The site on PurS, a phosphoribosylformylglycinamidine synthase subunit from Methanobacteriales, poses a mixed chemical problem. A strand edge offers backbone hydrogen bonds, while the neighboring helix sets acidic side chains among hydrophobic ones, and a nanobody has to accommodate both. Nothing here comes from experiment: the structures and binding effects are all computed.

Target sequence: MKFMVEVRIRLKKGMLNPEAATIERALALLGYEVEDTDTTDVITFTMDEDSLEAVEREVEDMCQRLLCNPVIHDYDVSINEMEG

Starting nanobody: QVQLVESGGGLVQTGDSLRLSCAASGRSISDYNLGWFRQAPGKERELVAAITSSGRITYYADFAKGRFTISRDNAKNMLYLRMSSLKPEDTAVYYCAAADASLLTLSVEEYEYWGQGTQVTVSS

Modelled complex:
């Protein structure tokens, strides 16, 4: 079975986000006043696995070992079965 | 034992949005993976969407992709399904279900607890 996976990654609440702070400052210099600027990384891919359980297990492992740092990141995963 | 009660169904028109709710009682849903299933007349009950106990992982059937959003609020003991861009094909009884499992499952047989269902009817 083929699955589409979306992983959304952002810093935990309370963590400093220098990229967001830089963007917010730059916007202010251009005359745009915004608040609560944040960034989210979205990583998408497909997997061919025998079951949803296999996808779930492997994606969690990817997040814990490579895609995220669980100490500083929050993440969520959306999985869709693709028609073959 | 956990008891599940769905609400929010009704008659709507094609293109409308609708939000289903599932209230749980008897036990915290934080121990359960949860799912929404639907059953149209003469058809088998099918999974619409599922969500892990933590809320971190969600699954959507192909027909729900991009139109439906599953979410949970463990503090309020609630499960939700926000449905948008509804079609006549979405007409069915929608069921909330819970499974005491570590991983999400597509299998109806793995869901131990079920609500009574709420009717959603989408007119053309």
């Amino acid at each position: 079975m083929k699955f589409m996976v979306e992983v959304r990654i952002r810093l935990k609440k309370g963590m400093l986000n220098p990229e967001a702070a830089t963007i917010e400052r730059a916007l202010a210099l251009l005359g745009y006043e915004v608040e609560d600027t944040d960034t989210t990384d979205v990583i998408t891919f497909t997997m061919d696995e025998d079951s949803l359980e296999a996808v779930e297990r492997e994606v969690e492992d990817m997040c814990q070992r490579l895609l995220c740092n669980p100490v500083i990141h929050d993440y969520d995963v959306s999985i869709n079965e693709m028609e073959g | 034992q956990v008891q599940l009660v769905e609400s929010g169904g009704g008659l709507v028109q094609t293109g409308d949005s609708l939000r289903l709710s599932c209230a749980a009682s008897g036990r915290s849903i934080s121990d359960y993976n949860l799912g929404w299933f639907r059953q149209a007349p003469g058809k088998e009950r099918e999974l619409v969407a599922a969500i892990t106990s933590s809320g971190r992982i969600t699954y959507y059937a192909d027909f729900a992709k991009g139109r439906f959003t599953i979410s949970r609020d463990n503090a309020k003991n609630m499960l939700y399904l926000r449905m948008s861009s509804l079609k006549p094909e979405d007409t069915a009884v929608y069921y909330c279900a819970a499974a005491d499992a570590s991983l999400l499952t597509l299998s109806v047989e793995e869901y131990e607890y079920w609500g009574q269902g709420t009717q959603v009817t989408v007119s053309s």

Numbering is sequential along each chain, not by an antibody scheme. At the start, binder Arg56, Thr58 and Tyr60, in and just after CDR2, pair backbones with target Val77 and Ile79. In CDR3, binder Leu103, Leu104 and Leu106 lie against the target helix. Each candidate is compared with the parent sequence, meaning the best design so far.

The first candidate is p.Tyr59Phe+p.Leu104Val, and modelled binding drops sharply. Binder Tyr59 loses the hydroxyl that can hydrogen bond to target Glu81, and valine has less reach than Leu104 toward target Leu52 and Glu56. No reliable complex emerges, so either could be responsible.

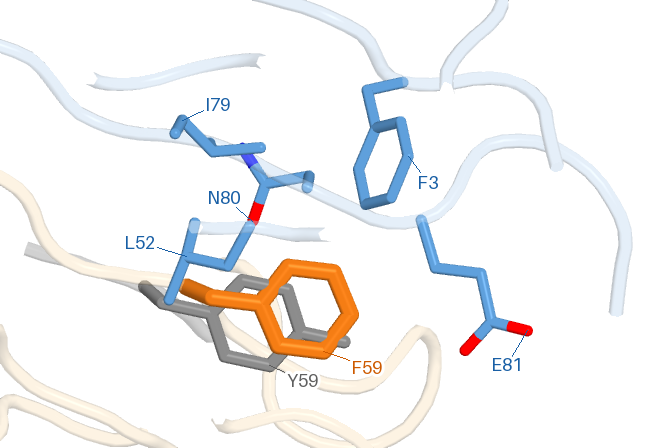
Here p.Tyr59Phe is shown near target Leu52, Ile79 and Glu81, with the old side chain gray, the new one orange and target residues blue. In every panel, a dashed line is a polar contact in that particular model; a bond that most other predictions lack is treated as absent in the text.

Next comes p.Arg56Asn+p.Ile57Phe+p.Leu103Phe+p.Leu104Tyr, which greatly hurts predicted binding. It shortens the side chain resting on target Tyr75 and puts rings at three aliphatic contact positions. Without a credible pose, their effects cannot be separated.

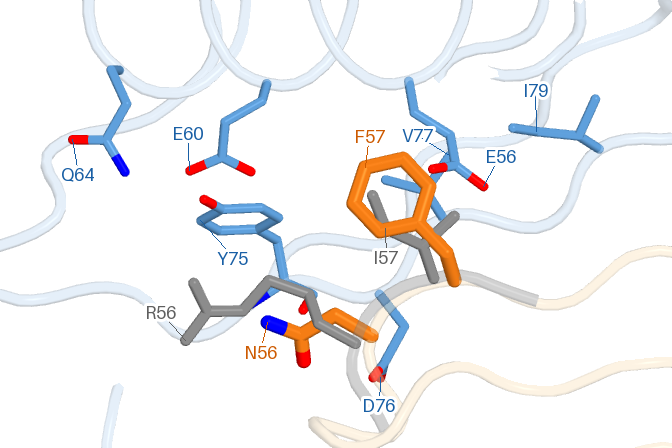
The substitutions p.Ile57Phe and p.Arg56Asn appear with target Glu56, Glu60, Tyr75 and Val77.

For p.Thr52Ser+p.Thr105Ile, the computed change is a large decrease in binding. These binder threonines only graze target Glu56 and Glu53, respectively, so their contacts do not explain why the placement becomes uncertain.

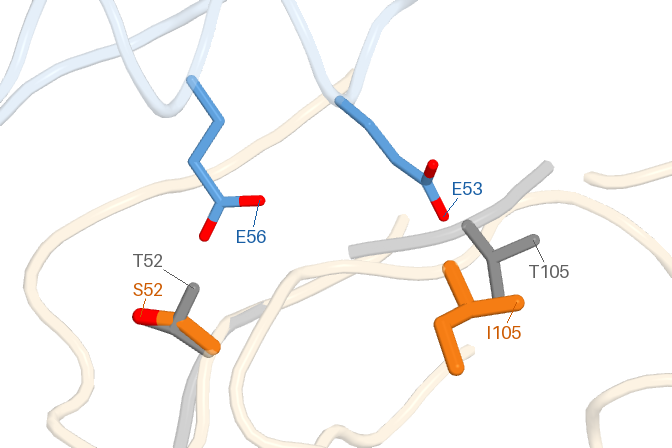
Target Glu53 and Glu56 are drawn with p.Thr105Ile and p.Thr52Ser.

If p.Arg56Asn+p.Tyr59Gln is introduced, binding is predicted to weaken greatly, with no dependable pose. Binder Tyr59 spreads across target Phe3, Leu52 and Ile79 through Glu81. Glutamine can hydrogen bond but lacks that broad face, though the substitution at 56 may also contribute.

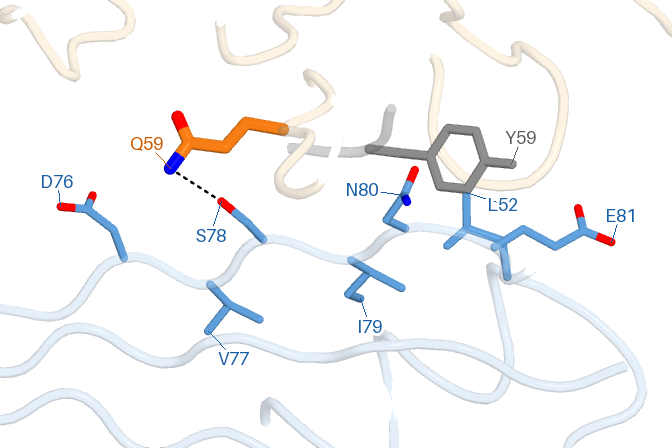
A close-up shows p.Tyr59Gln beside target Leu52, Ile79, Asn80 and Glu81.

On its own, p.Arg56Tyr is expected to weaken binding severely. Binder Arg56 lies on target Tyr75 and pairs backbones with Val77, while the tyrosine variant finds no convincing placement. A flexible, positive side chain may suit this acidic neighborhood better than a rigid ring.

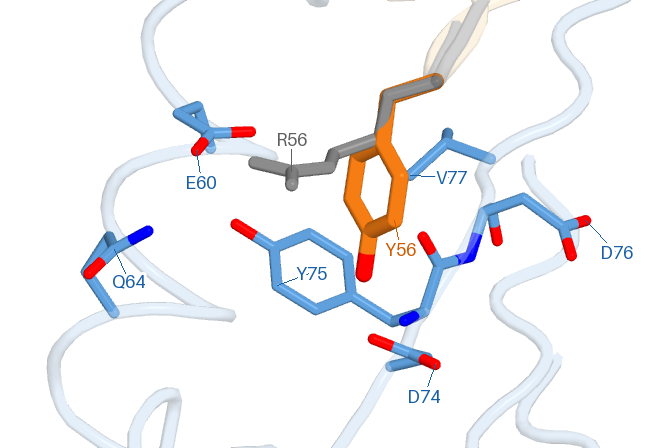
The p.Arg56Tyr variant is laid onto the earlier design's pose, near target Glu60, Tyr75 and Val77.

With p.Thr58Ile+p.Leu103Ile+p.Leu104Ser+p.Leu106Tyr, binding falls steeply in the model. Isoleucine cannot reproduce the side-chain hydrogen bond from binder Thr58 to the backbone of target Val77, and all three leucines facing the helix change too. The pose is too uncertain to apportion the loss.

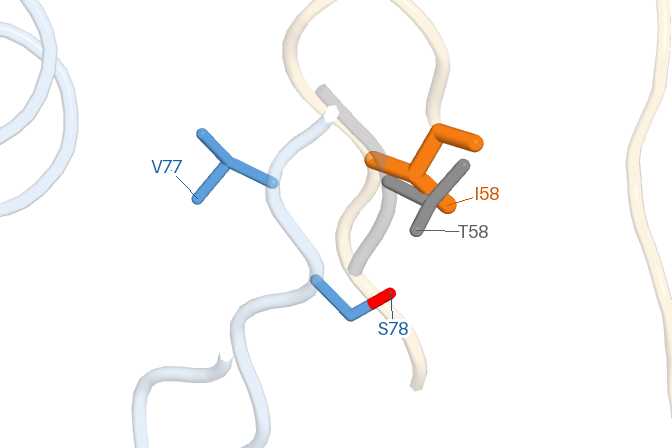
Target Val77 and Ser78 are shown next to p.Thr58Ile.

Evaluated alone, p.Ile57Phe helps predicted binding and enters the parent sequence. Binder Ile57 touches target Glu56, Val77 and Ile79, and phenylalanine keeps those contacts while reaching Val59 and Glu60. The ring probably fills the groove between helix and strand more fully. The same substitution was in the second candidate, which shows how a combination can hide a useful change.

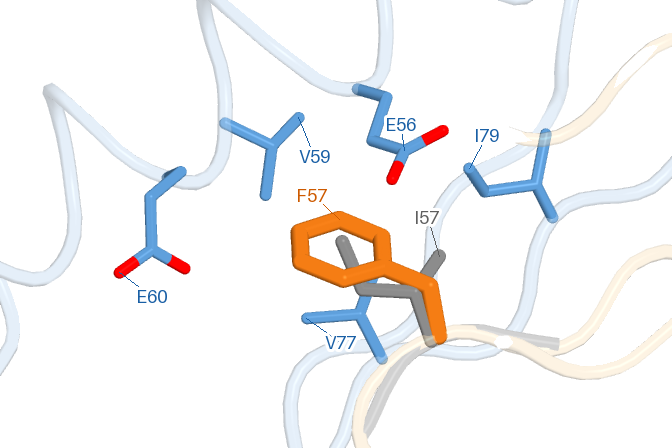
Here p.Ile57Phe is shown among target Glu56, Val59, Glu60, Val77 and Ile79.

The computed effect of p.Arg56Lys+p.Phe57Val is roughly nil, so the parent sequence stays. Lysine keeps the packing on target Tyr75 but not arginine's hydrogen bond to its backbone, and valine touches only target Val77. Binder Tyr60 trades a hydrogen bond to target Asn80 for backbone pairing with Glu81, which may offset the losses.

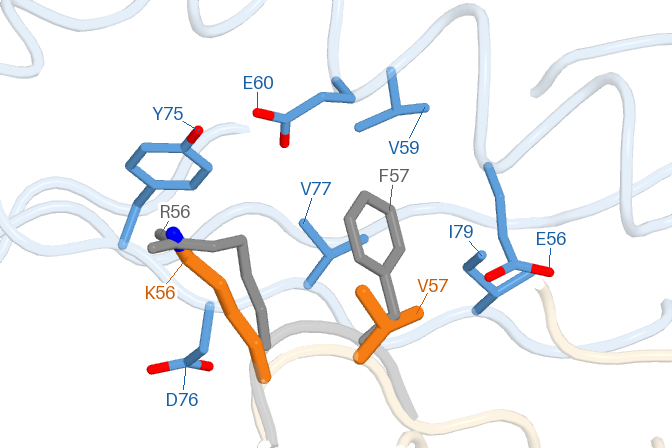
The substitutions p.Phe57Val and p.Arg56Lys appear with target Glu56, Tyr75, Val77 and Ile79.

Introduce p.Phe57Glu+p.Ser102Glu+p.Leu103Arg+p.Thr105Asn and predicted binding becomes far weaker, with no trustworthy pose. Glutamate at binder 57 would bring negative charge into a hydrophobic groove flanked by target Glu56 and Glu60, and binder 102 is also near target Glu56. Repulsion is plausible, but no substitution is isolated.

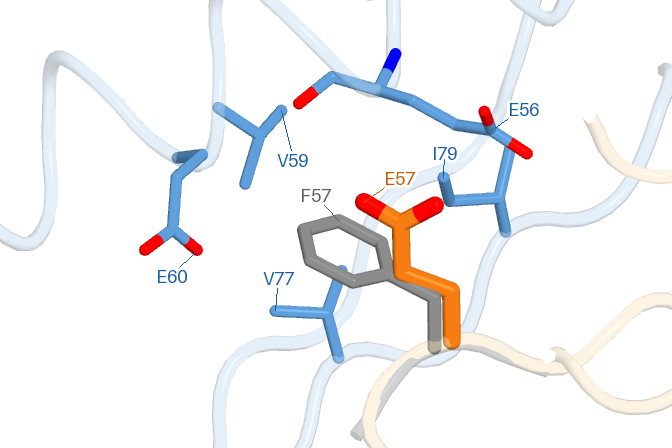
Target Glu56, Val59, Glu60, Val77 and Ile79 surround p.Phe57Glu.

The single substitution p.Leu103Ile is expected to weaken binding. Binder Leu103 lies over target Glu53, Glu56 and Arg57, and isoleucine loses the Arg57 contact. Branching closer to the backbone probably fits this helix surface less well, despite the equal size.

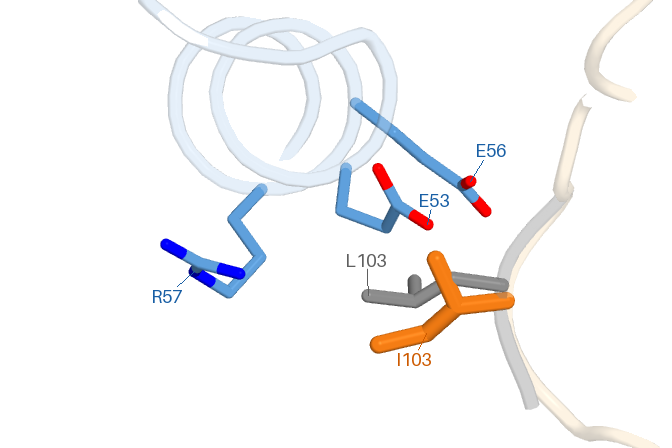
A close-up shows p.Leu103Ile with target Glu53, Glu56 and Arg57.

With p.Ser54Asn+p.Leu106Ala, modelled binding rises, and both substitutions join the parent sequence. Binder 54 has no persistent contact before or after, and alanine gives up leucine's packing on target Leu52. Binder Tyr60 now packs against target Asn80 instead of hydrogen bonding to it and pairs with Glu81, while binder Tyr59 trades target Asn80 for Phe3. The gain may reflect better seating along the strand, though neither substitution can claim it alone.

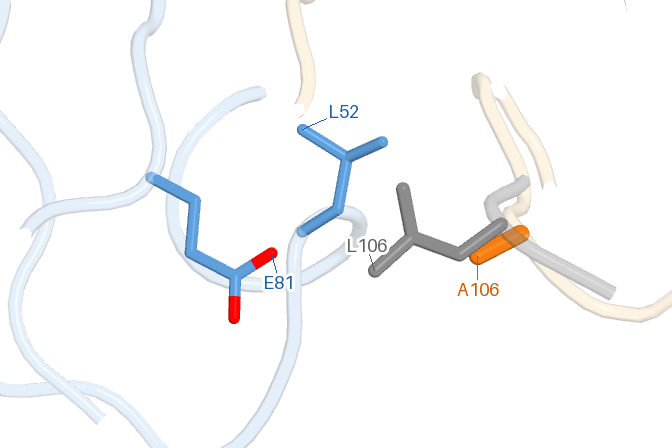
Target Leu52 and Glu81 are drawn beside p.Leu106Ala.

The next candidate, p.Phe57His+p.Thr105Ser, badly hurts predicted binding and yields no reliable complex. Histidine keeps a ring but is more polar, which probably suits target Val59, Val77 and Ile79 poorly. Binder Thr105 only brushes target Leu52, but its substitution cannot be excluded as a cause.

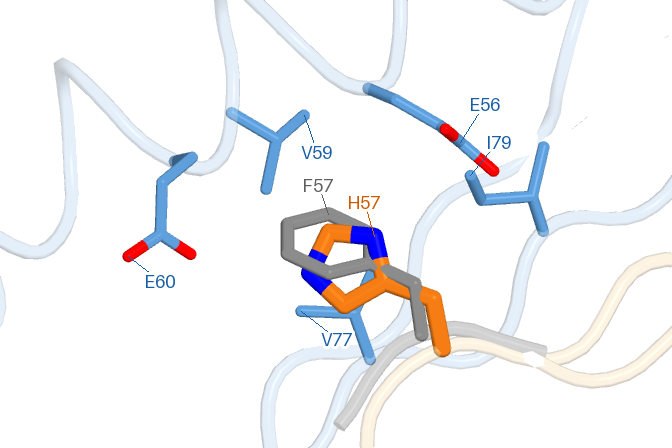
Here p.Phe57His is shown near target Val59, Val77 and Ile79.

For p.Tyr59Met+p.Leu103Asp, the prediction is a large loss of binding. Methionine keeps target Leu52 and Ile79 but loses Phe3 and Glu81, hydrogen bond included. Aspartate puts a negative charge close to target Glu56. Both look costly, and a new salt bridge from binder Arg56 to target Glu60 does not make up the difference.

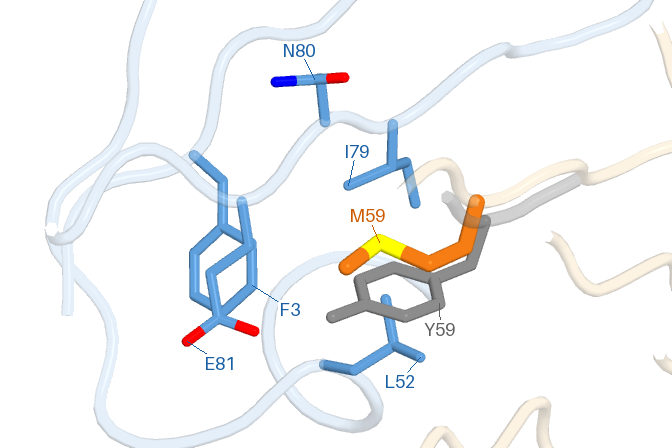
The substitution p.Tyr59Met appears with target Phe3, Leu52, Ile79 and Glu81.

If p.Thr52Ser+p.Phe57Ile+p.Ala99Asp+p.Ser102Asp is introduced, binding is predicted to weaken. Binder Ile57 here touches only target Glu56, and binder Arg56 loses its hydrogen bond to target Tyr75. The other new residues make no lasting contact. An emptier groove may contribute, as may the extra negative charge.

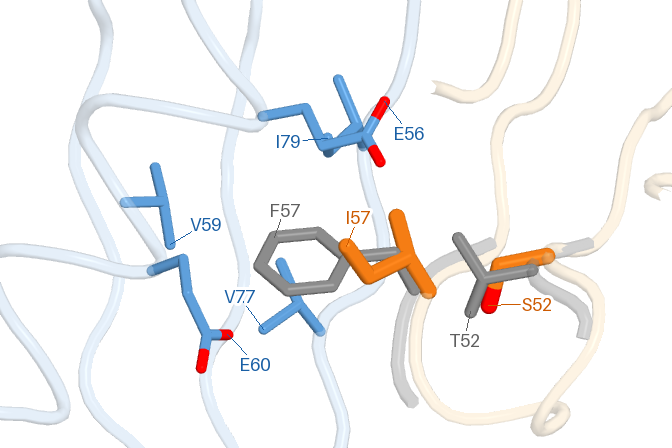
The substitutions p.Phe57Ile and p.Thr52Ser are drawn with target Glu56, Val77 and Ile79.

The combination p.Ala99Ser+p.Asp100Ser+p.Ser107Asp+p.Glu112Asp is expected to improve binding and becomes the parent sequence. None of these CDR3 positions holds a steady target contact before or after, and binder Tyr59 loses its packing on target Phe3. The contacts do not explain the gain, and an effect on loop shape is only a guess.

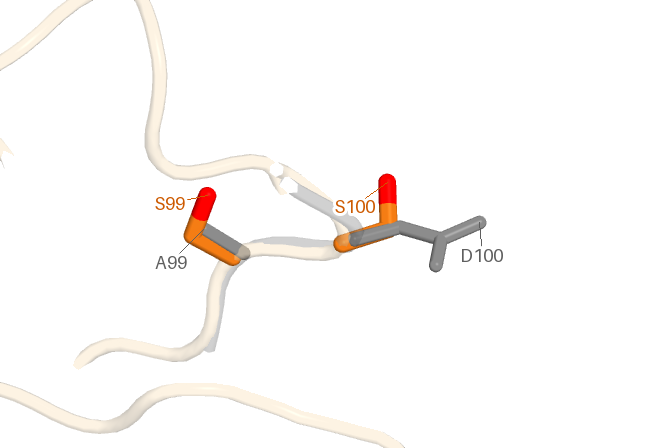
A close-up shows p.Ala99Ser and p.Asp100Ser, with no target residue near enough to draw.

With p.Ser30Asp+p.Phe57Ile+p.Leu104Gly+p.Thr105Ile, binding drops heavily in the model and the pose becomes unreliable. Glycine removes the side chain resting on target Leu52 and may loosen the backbone that bonds to Glu56. Isoleucine at 105 cannot make the hydrogen bond that binder Thr105 now forms with target Glu53. The groove residue also shrinks, so several causes are possible.

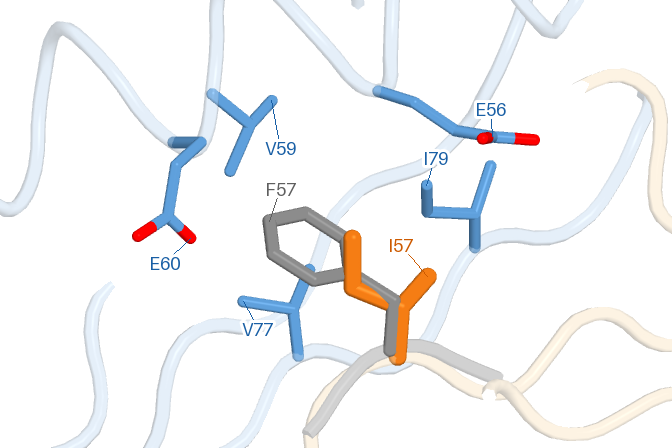
Here p.Phe57Ile is shown with target Glu56, Val59, Glu60, Val77 and Ile79.

The candidate p.Asp31Asn+p.Phe57Ile+p.Ala106Lys+p.Val108Pro neither helps nor hurts predicted binding appreciably, and is not carried forward. Isoleucine gives up target Val59 and Glu60, but binder Lys106 forms a salt bridge with target Glu81. Binder Leu103 and Leu104 also regain packing on target Arg57 and Glu56, respectively. These gains may balance the smaller groove residue, while binder 31 and 108 stay out of steady contact.

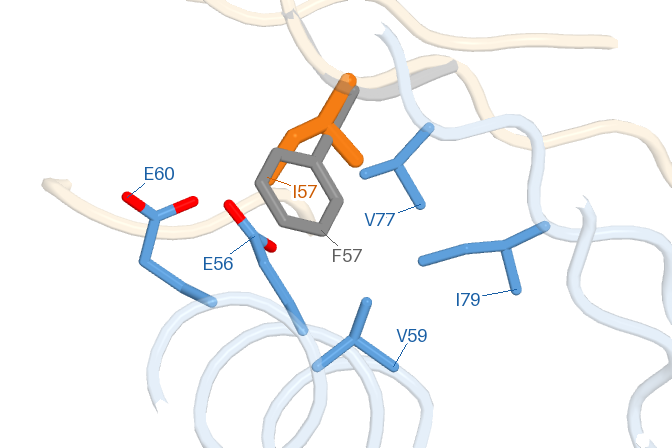
Target Glu56, Val77 and Ile79 are among the residues drawn around p.Phe57Ile.

For p.Phe57Gln alone, the computed change is a large decrease, with no credible pose. An amide replaces the ring lying against target Val59, Val77 and Ile79. Since valine and isoleucine are tolerated in some backgrounds, polarity seems a likelier problem than size.

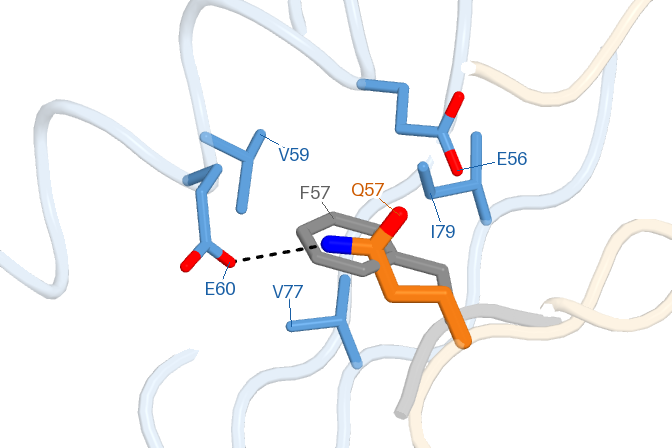
The substitution p.Phe57Gln appears among target Glu56, Val59, Glu60, Val77 and Ile79.

The best design overall carries p.Ser54Asn+p.Ile57Phe+p.Ala99Ser+p.Asp100Ser+p.Leu106Ala+p.Ser107Asp+p.Glu112Asp. It is predicted to bind far better than the start, with a confidently modelled interface.

Final nanobody: QVQLVESGGGLVQTGDSLRLSCAASGRSISDYNLGWFRQAPGKERELVAAITSNGRFTYYADFAKGRFTISRDNAKNMLYLRMSSLKPEDTAVYYCAASSASLLTADVEEYDYWGQGTQVTVSS

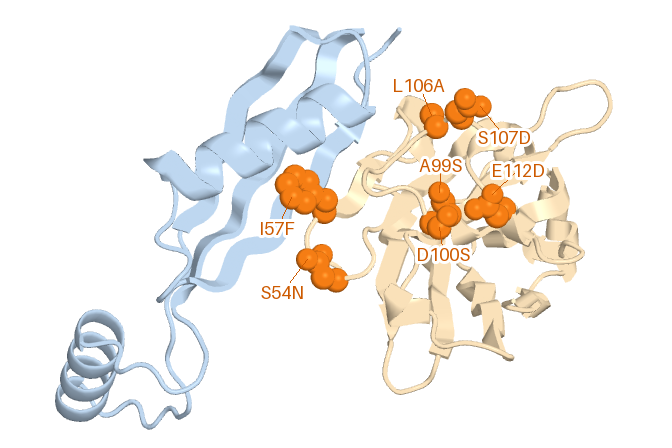
The whole final complex shows the target in pale blue, the binder in pale orange and the side chains that differ from the start as orange spheres.

The predictions favor a binder whose residues 56, 58 and 60 pair backbones with target Val77, Ile79 and Glu81, with Thr58 adding a side-chain hydrogen bond. Binder 57 should be hydrophobic, preferably phenylalanine, to fill the groove beside target Val59. At binder 56 they favor a long, positive side chain over target Tyr75, and at 59 a tyrosine that covers target Leu52 and Ile79 and bonds to Glu81.

Against the helix, the favored binder residues are Leu103 and Leu104, with Thr105 bonding to target Glu53, while 106 can be small or a lysine. The support for 58, 59, 104, 105 and 106 comes only from combined substitutions, so it is less firm. The predictions argue against a polar residue at binder 57, tyrosine at 56, isoleucine at 103 and, more tentatively, new acidic side chains facing target Glu56 and Glu60.